Interviewer: The target is 4-carboxymuconolactone decarboxylase from the FCB group, possibly a single domain of it: MDEDRYEKGRELMREMVGSEASEEVVDRFRDLHPDFERFVMEFVMGDLYSRDGLDLKTRLLCTIAALTVLGRQDQLRVHIARSVGAGATREEVEEVLLQMCAFGGFPATWDALVTAKAVFAEG

The starting nanobody, numbered sequentially along its chain, is: DVQLQESGGGLVQAGGSLRLSCAASGSVSSFYFMGWWRQAPGKEREFVARIGRNGSTDLADSVKGRFTISIDSAENTLALQMNRLKPEDTAVYYCFALGEHSYWGQGTQVTVSS

In silico complex, binder last:
């Protein structure tokens, strides 16, 4: 039962980041704590991100919005890059960041726009 | 550590075609996305095209309908097919890949003569 959720999550991670990078991501999570890695694969990937209600691109854009408001720049950088891998355009990412002015304030969006420029290789 | 090497640049007459390739020392399927940028003399580097892991593409307005970006997983290369070239396309073209880190190629010269 939990093995099914775990393997479903692993399959989605491989789809999102690639087979080789997926193994590295899993190894990094396990090195931090094996239960944390299990929670990410079972719950975040297997239970939440795998739901049919939103496609992966849309889920990643929602994640970007949350990370912008929370001010988590390292995680934001990673999720912007993943969203582009899943089909998000630069314009779509920027629209999400701009919208967050209304919720996280101008400094949150400012920092997020700097992070996005780095991901898109604009400096 | 990943190295990117561009090839396929050269001199071509306006209206002609060129195909650029970018070979990666690591697997091209391990990046979140790859792309092409270009820089003409005296100008800032500008985006040309990008392709995500899932195969989705995004192209600059100035090249839409003329350029096509693709990944050949079997050859482990990123490609840019450039058709109906214009003198304004003259630039050094750079390959870019983003995964855990960002990587740039050294560039290849494309010159489009009238």
């Amino acid at each position: 039962m939990d093995e099914d959720r775990y393997e479903k999550g692993r399959e989605l991670m491989r789809e999102m980041v690639g087979s080789e990078a997926s193994e590295e991501v899993v190894d990094r999570f396990r090195d931090l704590h094996p239960d944390f890695e299990r929670f990410v694969m079972e719950f975040v990937m297997g239970d939440l991100y795998s739901r049919d209600g939103l496609d992966l691109k849309t889920r990643l854009l929602c994640t970007i919005a949350a990370l912008t408001v929370l001010g988590r720049q390292d995680q934001l950088r990673v999720h912007i890059a993943r969203s582009v891998g899943a089909g998000a355009t630069r314009e779509e990412v920027e629209e999400v960041l701009l919208q967050m002015c209304a919720f996280g304030g101008f400094p949150a969006t400012w920092d997020a726009l700097v992070t996005a420029k780095a991901v898109f290789a604009e400096g | 550590d990943v190295q990117l090497q561009e090839s396929g640049g050269g001199l071509v007459q306006a209206g002609g075609s060129l195909r650029l390739s970018c070979a990666a020392s690591g697997s091209v399927s391990s990046f979140y996305f790859m792309g092409w940028w270009r820089q003409a003399p005296g100008k800032e580097r500008e985006f040309v095209a990008r392709i995500g892991r899932n195969g989705s593409t995004d192209l600059a307005d100035s090249v839409k309908g003329r350029f096509t970006i693709s990944i050949d997983s079997a050859e482990n290369t990123l490609a840019l097919q450039m058709n109906r070239l214009k003198p304004e396309d003259t630039a050094v073209y750079y390959c870019f890949a983003l995964g855990e880190h960002s990587y740039w190629g050294q560039g290849t010269q494309v010159t489009v003569s009238s």

Designer: Every structure and every change in binding here is a computer prediction, with nothing measured at the bench.

Interviewer: The first design takes the binder's aspartate 58 to glutamate, in CDR2. What happens?

Designer: Asp58 only grazes the target's Arg90, and with the mutation predicted binding is essentially unchanged. The longer Glu58 rests on the target's Thr89 and hydrogen-bonds to the Arg90 backbone, but these contacts seem to add little. The starting design remains the reference.

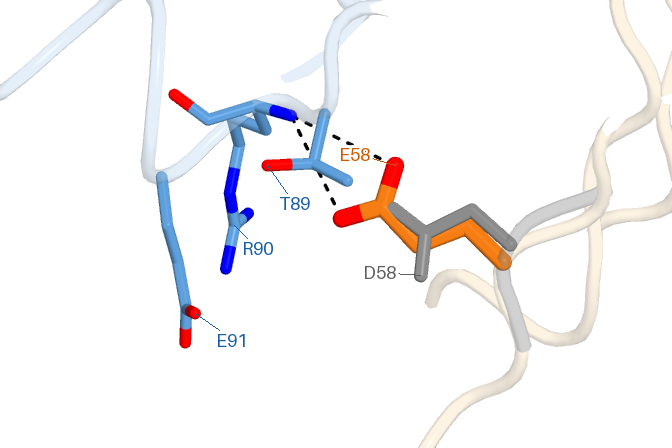
Aspartate 58 to glutamate near the target's Thr89, Arg90 and Glu91, with the old side chain gray, the new one orange and target residues blue. The close-ups each come from a single predicted structure, whose polar contacts are dashed; the description keeps to bonds found in a majority of the models.

Interviewer: What about asparagine 54 to histidine, in the same loop?

Designer: Asn54 lies against the target's Ala86 and hydrogen-bonds to its backbone, while its own backbone bonds with that of the target's Gly85. Predicted binding is far weaker with histidine. No reliable pose emerges, so I can only infer that the ring fits poorly where a small amide meets the target's main chain.

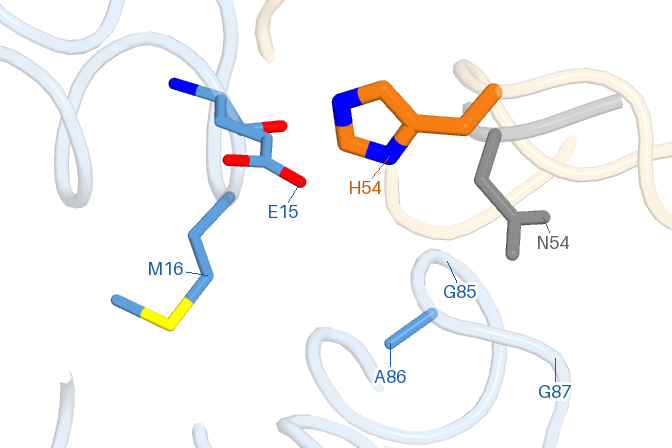
Asparagine 54 to histidine, overlaid on the reference pose near the target's Gly85, Ala86 and Gly87.

Interviewer: And asparagine 54 to arginine?

Designer: This replaces the same amide beside the target's Gly85 and Ala86, and predicted binding again drops sharply, with no dependable pose. Arginine can donate hydrogen bonds, but it is probably too long to make them at such close range.

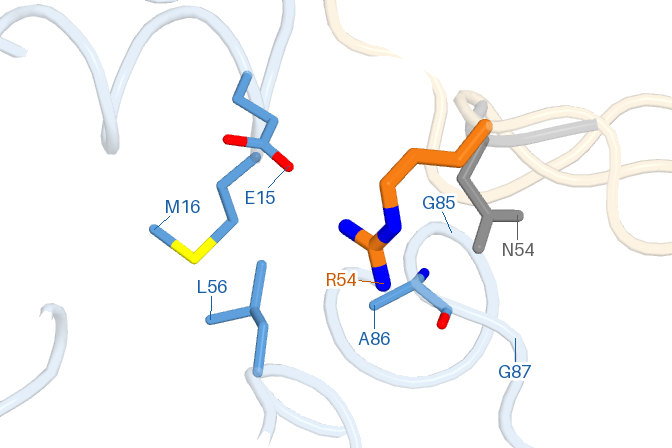
Asparagine 54 to arginine, overlaid on the reference pose near the target's Met16, Gly85 and Ala86.

Interviewer: In CDR3, how does histidine 101 to serine fare?

Designer: His101 has no lasting contact with the target. Predicted binding comes out weaker with serine, which makes none either. The contacts don't explain this, though an effect on loop shape is possible.

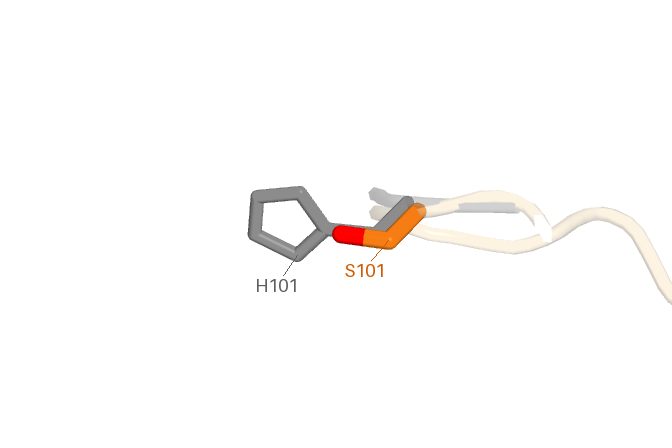
Histidine 101 to serine, with no target residue near enough to draw.

Interviewer: Over to CDR1, with tyrosine 32 to aspartate.

Designer: Tyr32 sits against the target's Val17, Ala81 and Arg82. The mutation makes predicted binding much weaker and leaves the pose uncertain. A short, charged side chain is probably a poor substitute for a broad ring on this largely nonpolar patch, even with an arginine nearby.

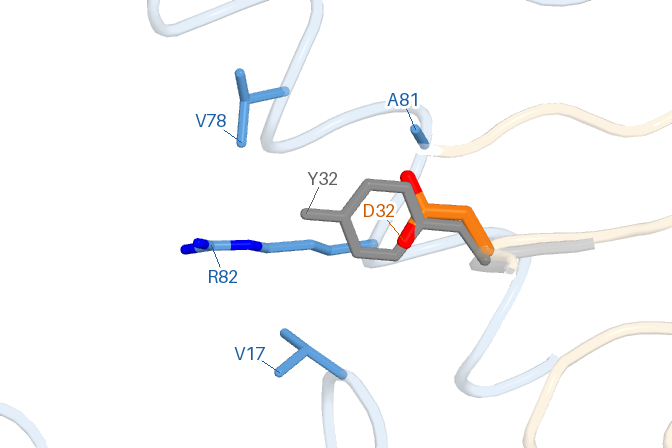
Tyrosine 32 to aspartate, overlaid on the reference pose near the target's Val17, Ala81 and Arg82.

Interviewer: What does arginine 53 to tyrosine do in CDR2?

Designer: Arg53 touches the target's Val17 and Gly85, hydrogen-bonds to the Met16 backbone, and makes a backbone-to-backbone bond with Gly85. Predicted binding is weaker with tyrosine. The ring leans on the target's Glu15 and Gly18 instead, and the binder's Trp104 loses contact with the target's Ala121. The new packing apparently cannot make up for the missing hydrogen bonds.

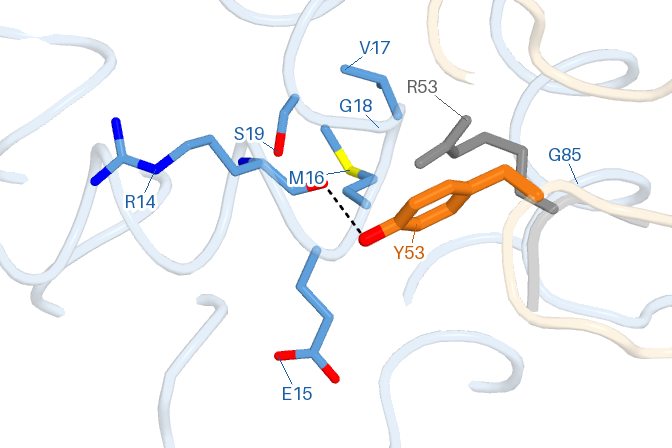
Arginine 53 to tyrosine beside the target's Glu15, Met16, Val17, Gly18 and Gly85.

Interviewer: Next door, what about asparagine 54 to phenylalanine?

Designer: The reference still has Asn54 bonded to the target's backbone at Gly85 and Ala86. With phenylalanine, predicted binding is far weaker and the pose unreliable. Histidine, arginine and phenylalanine differ chemically but are all larger than asparagine, which suggests a tight spot suited to a compact polar group.

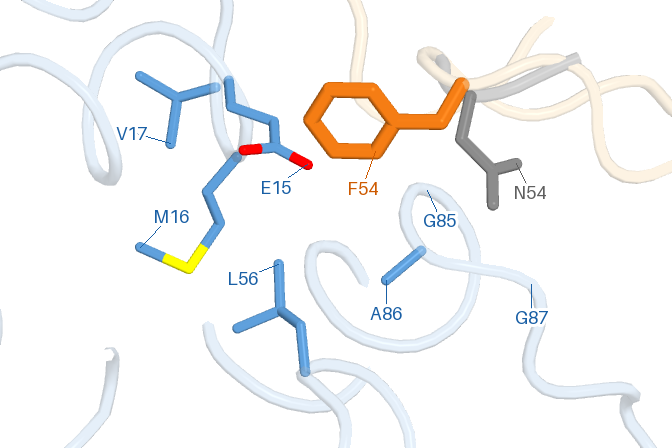
Asparagine 54 to phenylalanine, overlaid on the reference pose near the target's Met16, Gly85 and Ala86.

Interviewer: How about arginine 50 to lysine, also in CDR2?

Designer: Arg50 rests on the target's Phe120, close to the like charge of the target's Arg90. Predicted binding falls steeply, and no trustworthy pose is found. Both side chains are positive, so charge alone is not enough. Arginine's flat guanidinium group may pack in a way that lysine's amine cannot.

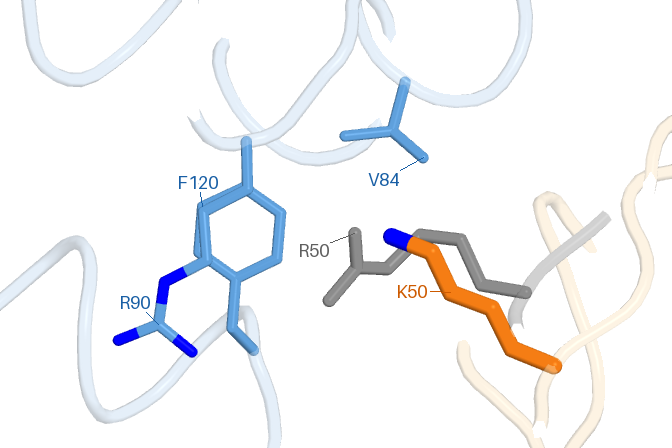
Arginine 50 to lysine near the target's Val84, Arg90 and Phe120.

Interviewer: And tyrosine 32 to isoleucine?

Designer: That replaces the ring lying on the target's Val17, Ala81 and Arg82. Predicted binding is much weaker, with no settled pose. Being hydrophobic does not seem sufficient here, and a short, branched side chain probably cannot cover the same surface.

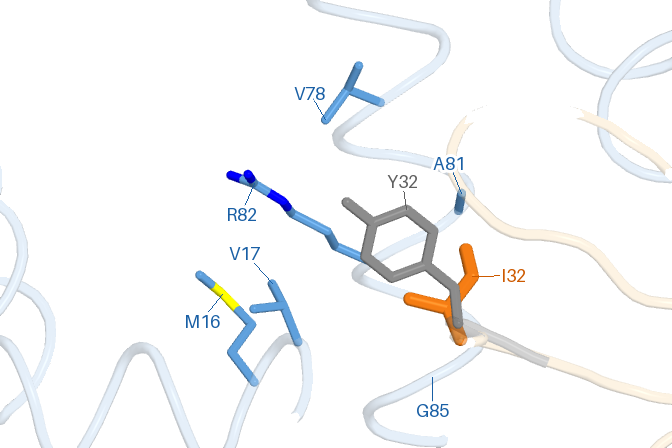
Tyrosine 32 to isoleucine, overlaid on the reference pose near the target's Val17, Ala81 and Arg82.

Interviewer: In CDR2, what comes of glycine 52 to isoleucine?

Designer: Gly52 just brushes the target's Val84 and Gly85. Predicted binding is far stronger, and this design becomes the reference. Ile52 itself only skims Val84, but other contacts shift. The binder's Tyr32 reaches the target's Gly85, its Phe33 moves from Val119 to Phe120, and its Trp37 gains a hydrogen bond to the Ala121 backbone. Meanwhile the binder's Arg50 leaves Phe120, and its Arg53 leaves Val17. My inference is that isoleucine restrains or reshapes the loop, letting the nanobody seat better.

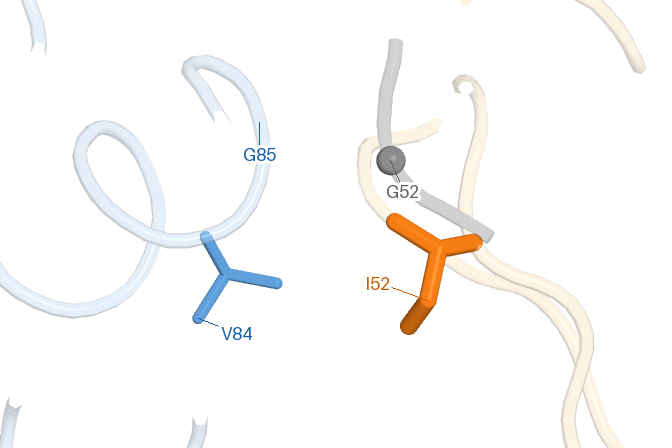
Glycine 52 to isoleucine beside the target's Val84 and Gly85.

Interviewer: With Ile52 in place, what about tyrosine 32 to phenylalanine?

Designer: Tyr32 now touches the target's Val17, Ala81, Arg82 and Gly85. Removing its hydroxyl makes predicted binding weaker. Phe32 touches the same residues, so the contacts leave the difference unexplained. The hydroxyl may improve the fit, but no specific hydrogen bond is evident.

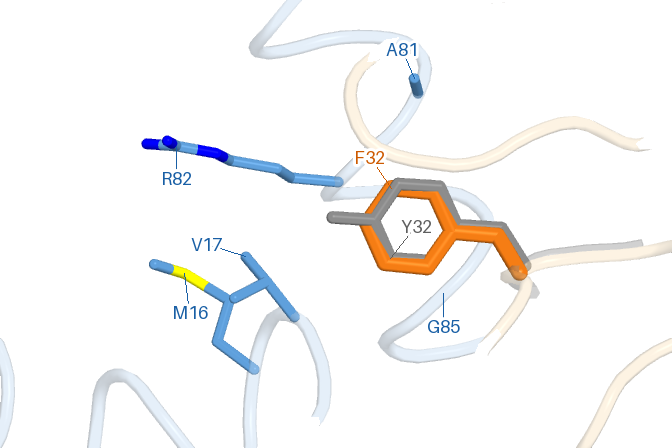
Tyrosine 32 to phenylalanine among the target's Val17, Ala81, Arg82 and Gly85.

Interviewer: Staying in CDR1, how does serine 30 to arginine do?

Designer: Ser30 makes only a glancing contact with the target's Val17. Arginine gives stronger predicted binding, so the reference now carries both Arg30 and Ile52. Arg30 forms salt bridges with the target's Glu20 and Glu24 and lies on Ala21. The backbone of the binder's Ser27 also bonds to Glu20, although its Arg53 loses contact with the target's Gly85. A long, positive side chain likely suits this acidic helix face, which serine is too short to engage.

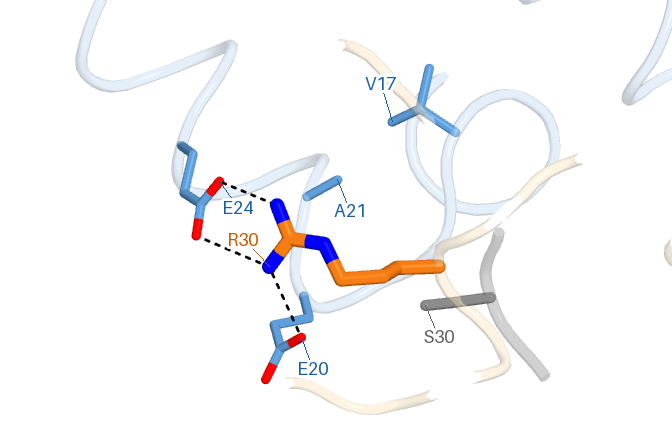
Serine 30 to arginine near the target's Val17, Glu20, Ala21 and Glu24.

Interviewer: What happens with glutamate 100 to leucine, in CDR3?

Designer: In the starting design, Glu100 pairs with the target's Arg28. In the current reference it forms a salt bridge with Arg82, lies against Val17, Val25 and Arg82, and bonds to Arg77 through its own backbone. Predicted binding is far weaker with leucine. Leu100 settles on the target's Ala21, Glu24 and Val25, without the salt bridge or hydrogen bond. Nonpolar packing seems a poor trade for an acid among these arginines.

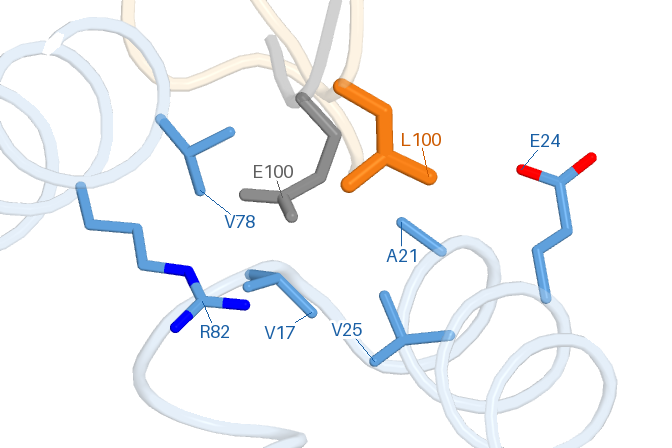
Glutamate 100 to leucine near the target's Ala21, Glu24, Val25 and Arg82.

Interviewer: How does tyrosine 32 to phenylalanine fare alongside Arg30?

Designer: Here Tyr32 contacts the target's Val17, Ala81, Arg82, Val84 and Gly85. This time predicted binding is much weaker, a larger loss than before. Phe32 again keeps the same neighbors, so the hydroxyl appears to matter in a way the contacts don't reveal.

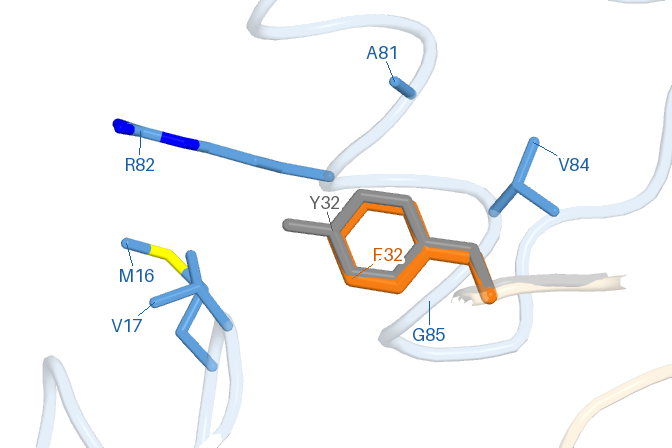
Tyrosine 32 to phenylalanine among the target's Val17, Ala81, Arg82, Val84 and Gly85.

Interviewer: And glycine 99 to methionine, in CDR3?

Designer: Gly99 has only faint contact with the target's Ala81. The mutation leaves predicted binding far weaker. Met99 gets no better hold on Ala81, while the binder's Arg30 loses the target's Ala21 and Glu24, and its Ser27 loses the bond to Glu20. A side chain here may distort CDR3 or crowd CDR1, disturbing contacts some distance away.

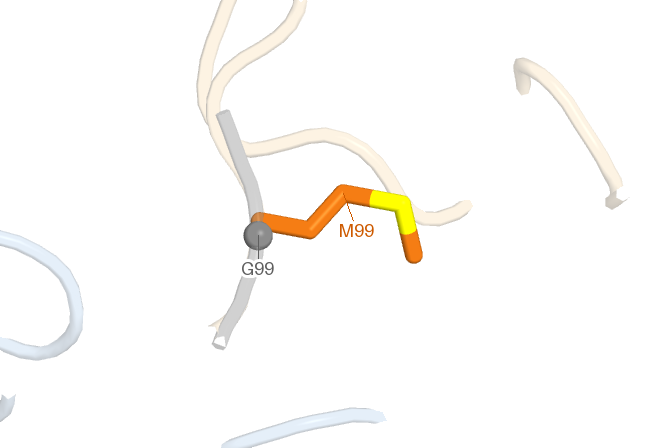
Glycine 99 to methionine, with no target residue close enough to show.

Interviewer: What about phenylalanine 96 to aspartate, at the base of that loop?

Designer: Phe96 presses on the target's Ala121, as do the binder's framework residues Trp37 and Trp104. Predicted binding weakens. Asp96 makes no stable contact, and hydrogen bonds disappear from the binder's Trp37 to Ala121 and from its Glu100 to the target's Arg77. A charge probably disrupts the aromatic cluster that holds the target's C-terminal tail.

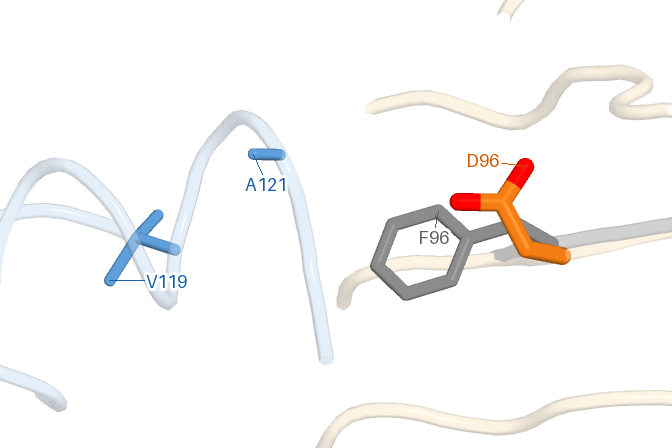
Phenylalanine 96 to aspartate near the target's Val119 and Ala121.

Interviewer: What does tyrosine 32 to aspartate do in this reference?

Designer: Tyr32 spans the target's Val17 and the helix face from Ala81 to Gly85. As in the starting design, predicted binding is far weaker and the pose is in doubt. Ile52 and Arg30 apparently cannot compensate for losing the ring.

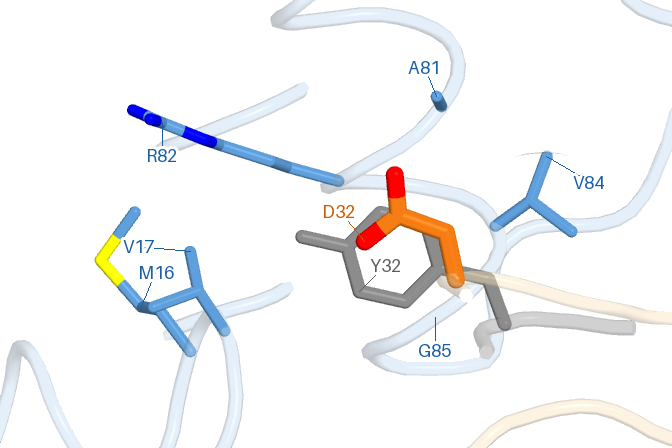
Tyrosine 32 to aspartate, overlaid on the reference pose near the target's Val17, Ala81, Arg82, Val84 and Gly85.

Interviewer: And tyrosine 32 to threonine?

Designer: The ring being replaced covers that same patch. Predicted binding is much weaker, with no credible pose. Threonine has a hydroxyl but little reach. Taken with aspartate, isoleucine and phenylalanine, this suggests the position needs the ring and hydroxyl together.

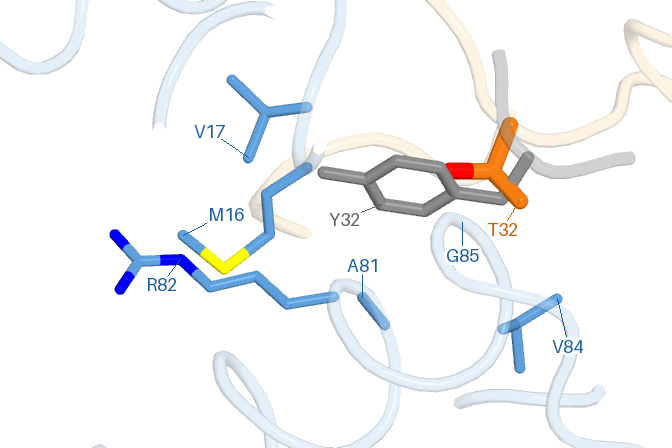
Tyrosine 32 to threonine, overlaid on the reference pose near the target's Val17, Ala81, Arg82, Val84 and Gly85.

Interviewer: Which design comes out best overall?

Designer: The one carrying glycine 52 to isoleucine and serine 30 to arginine. Its interface is confidently modelled, and predicted binding is far stronger than at the start. Its sequence is: DVQLQESGGGLVQAGGSLRLSCAASGSVSRFYFMGWWRQAPGKEREFVARIIRNGSTDLADSVKGRFTISIDSAENTLALQMNRLKPEDTAVYYCFALGEHSYWGQGTQVTVSS

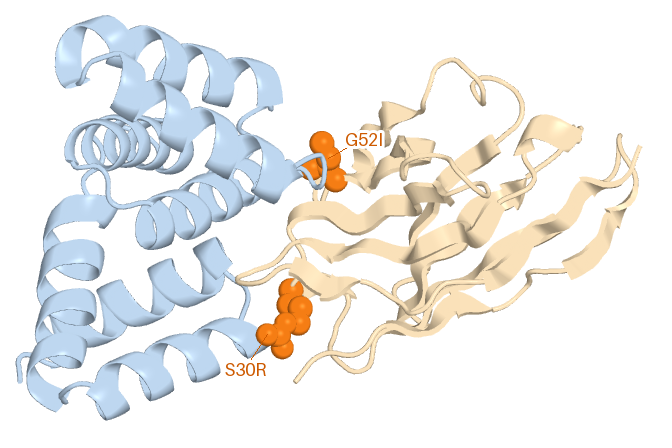
The whole final complex, with the target pale blue, the binder pale orange and the side chains that differ from the start as orange spheres.

Interviewer: So what does this target want from a binder?

Designer: The predictions favor a tyrosine at binder position 32, lying across the target's Val17 and its helix from Ala81 to Gly85. They favor complementary charges nearby, with the binder's Arg30 meeting Glu20 and Glu24, and its Glu100 meeting Arg82. Toward the target's C-terminus they favor aromatic and nonpolar side chains: the binder's Phe33 on Phe120, Leu98 on Ala81 and Val119, and Trp37, Phe96 and Trp104 around Ala121. Of those, only position 96 is probed by mutation.

Binder positions with little direct contact matter too. The predictions prefer isoleucine to glycine at 52, yet glycine to methionine at 99, and they favor keeping His101. In the starting design they also argue against lysine at 50, tyrosine at 53 and larger residues at 54. Above all, they advise against replacing Tyr32, even with phenylalanine, trading the acid at 100 for a nonpolar residue, or putting an acid into the aromatic cluster at 96.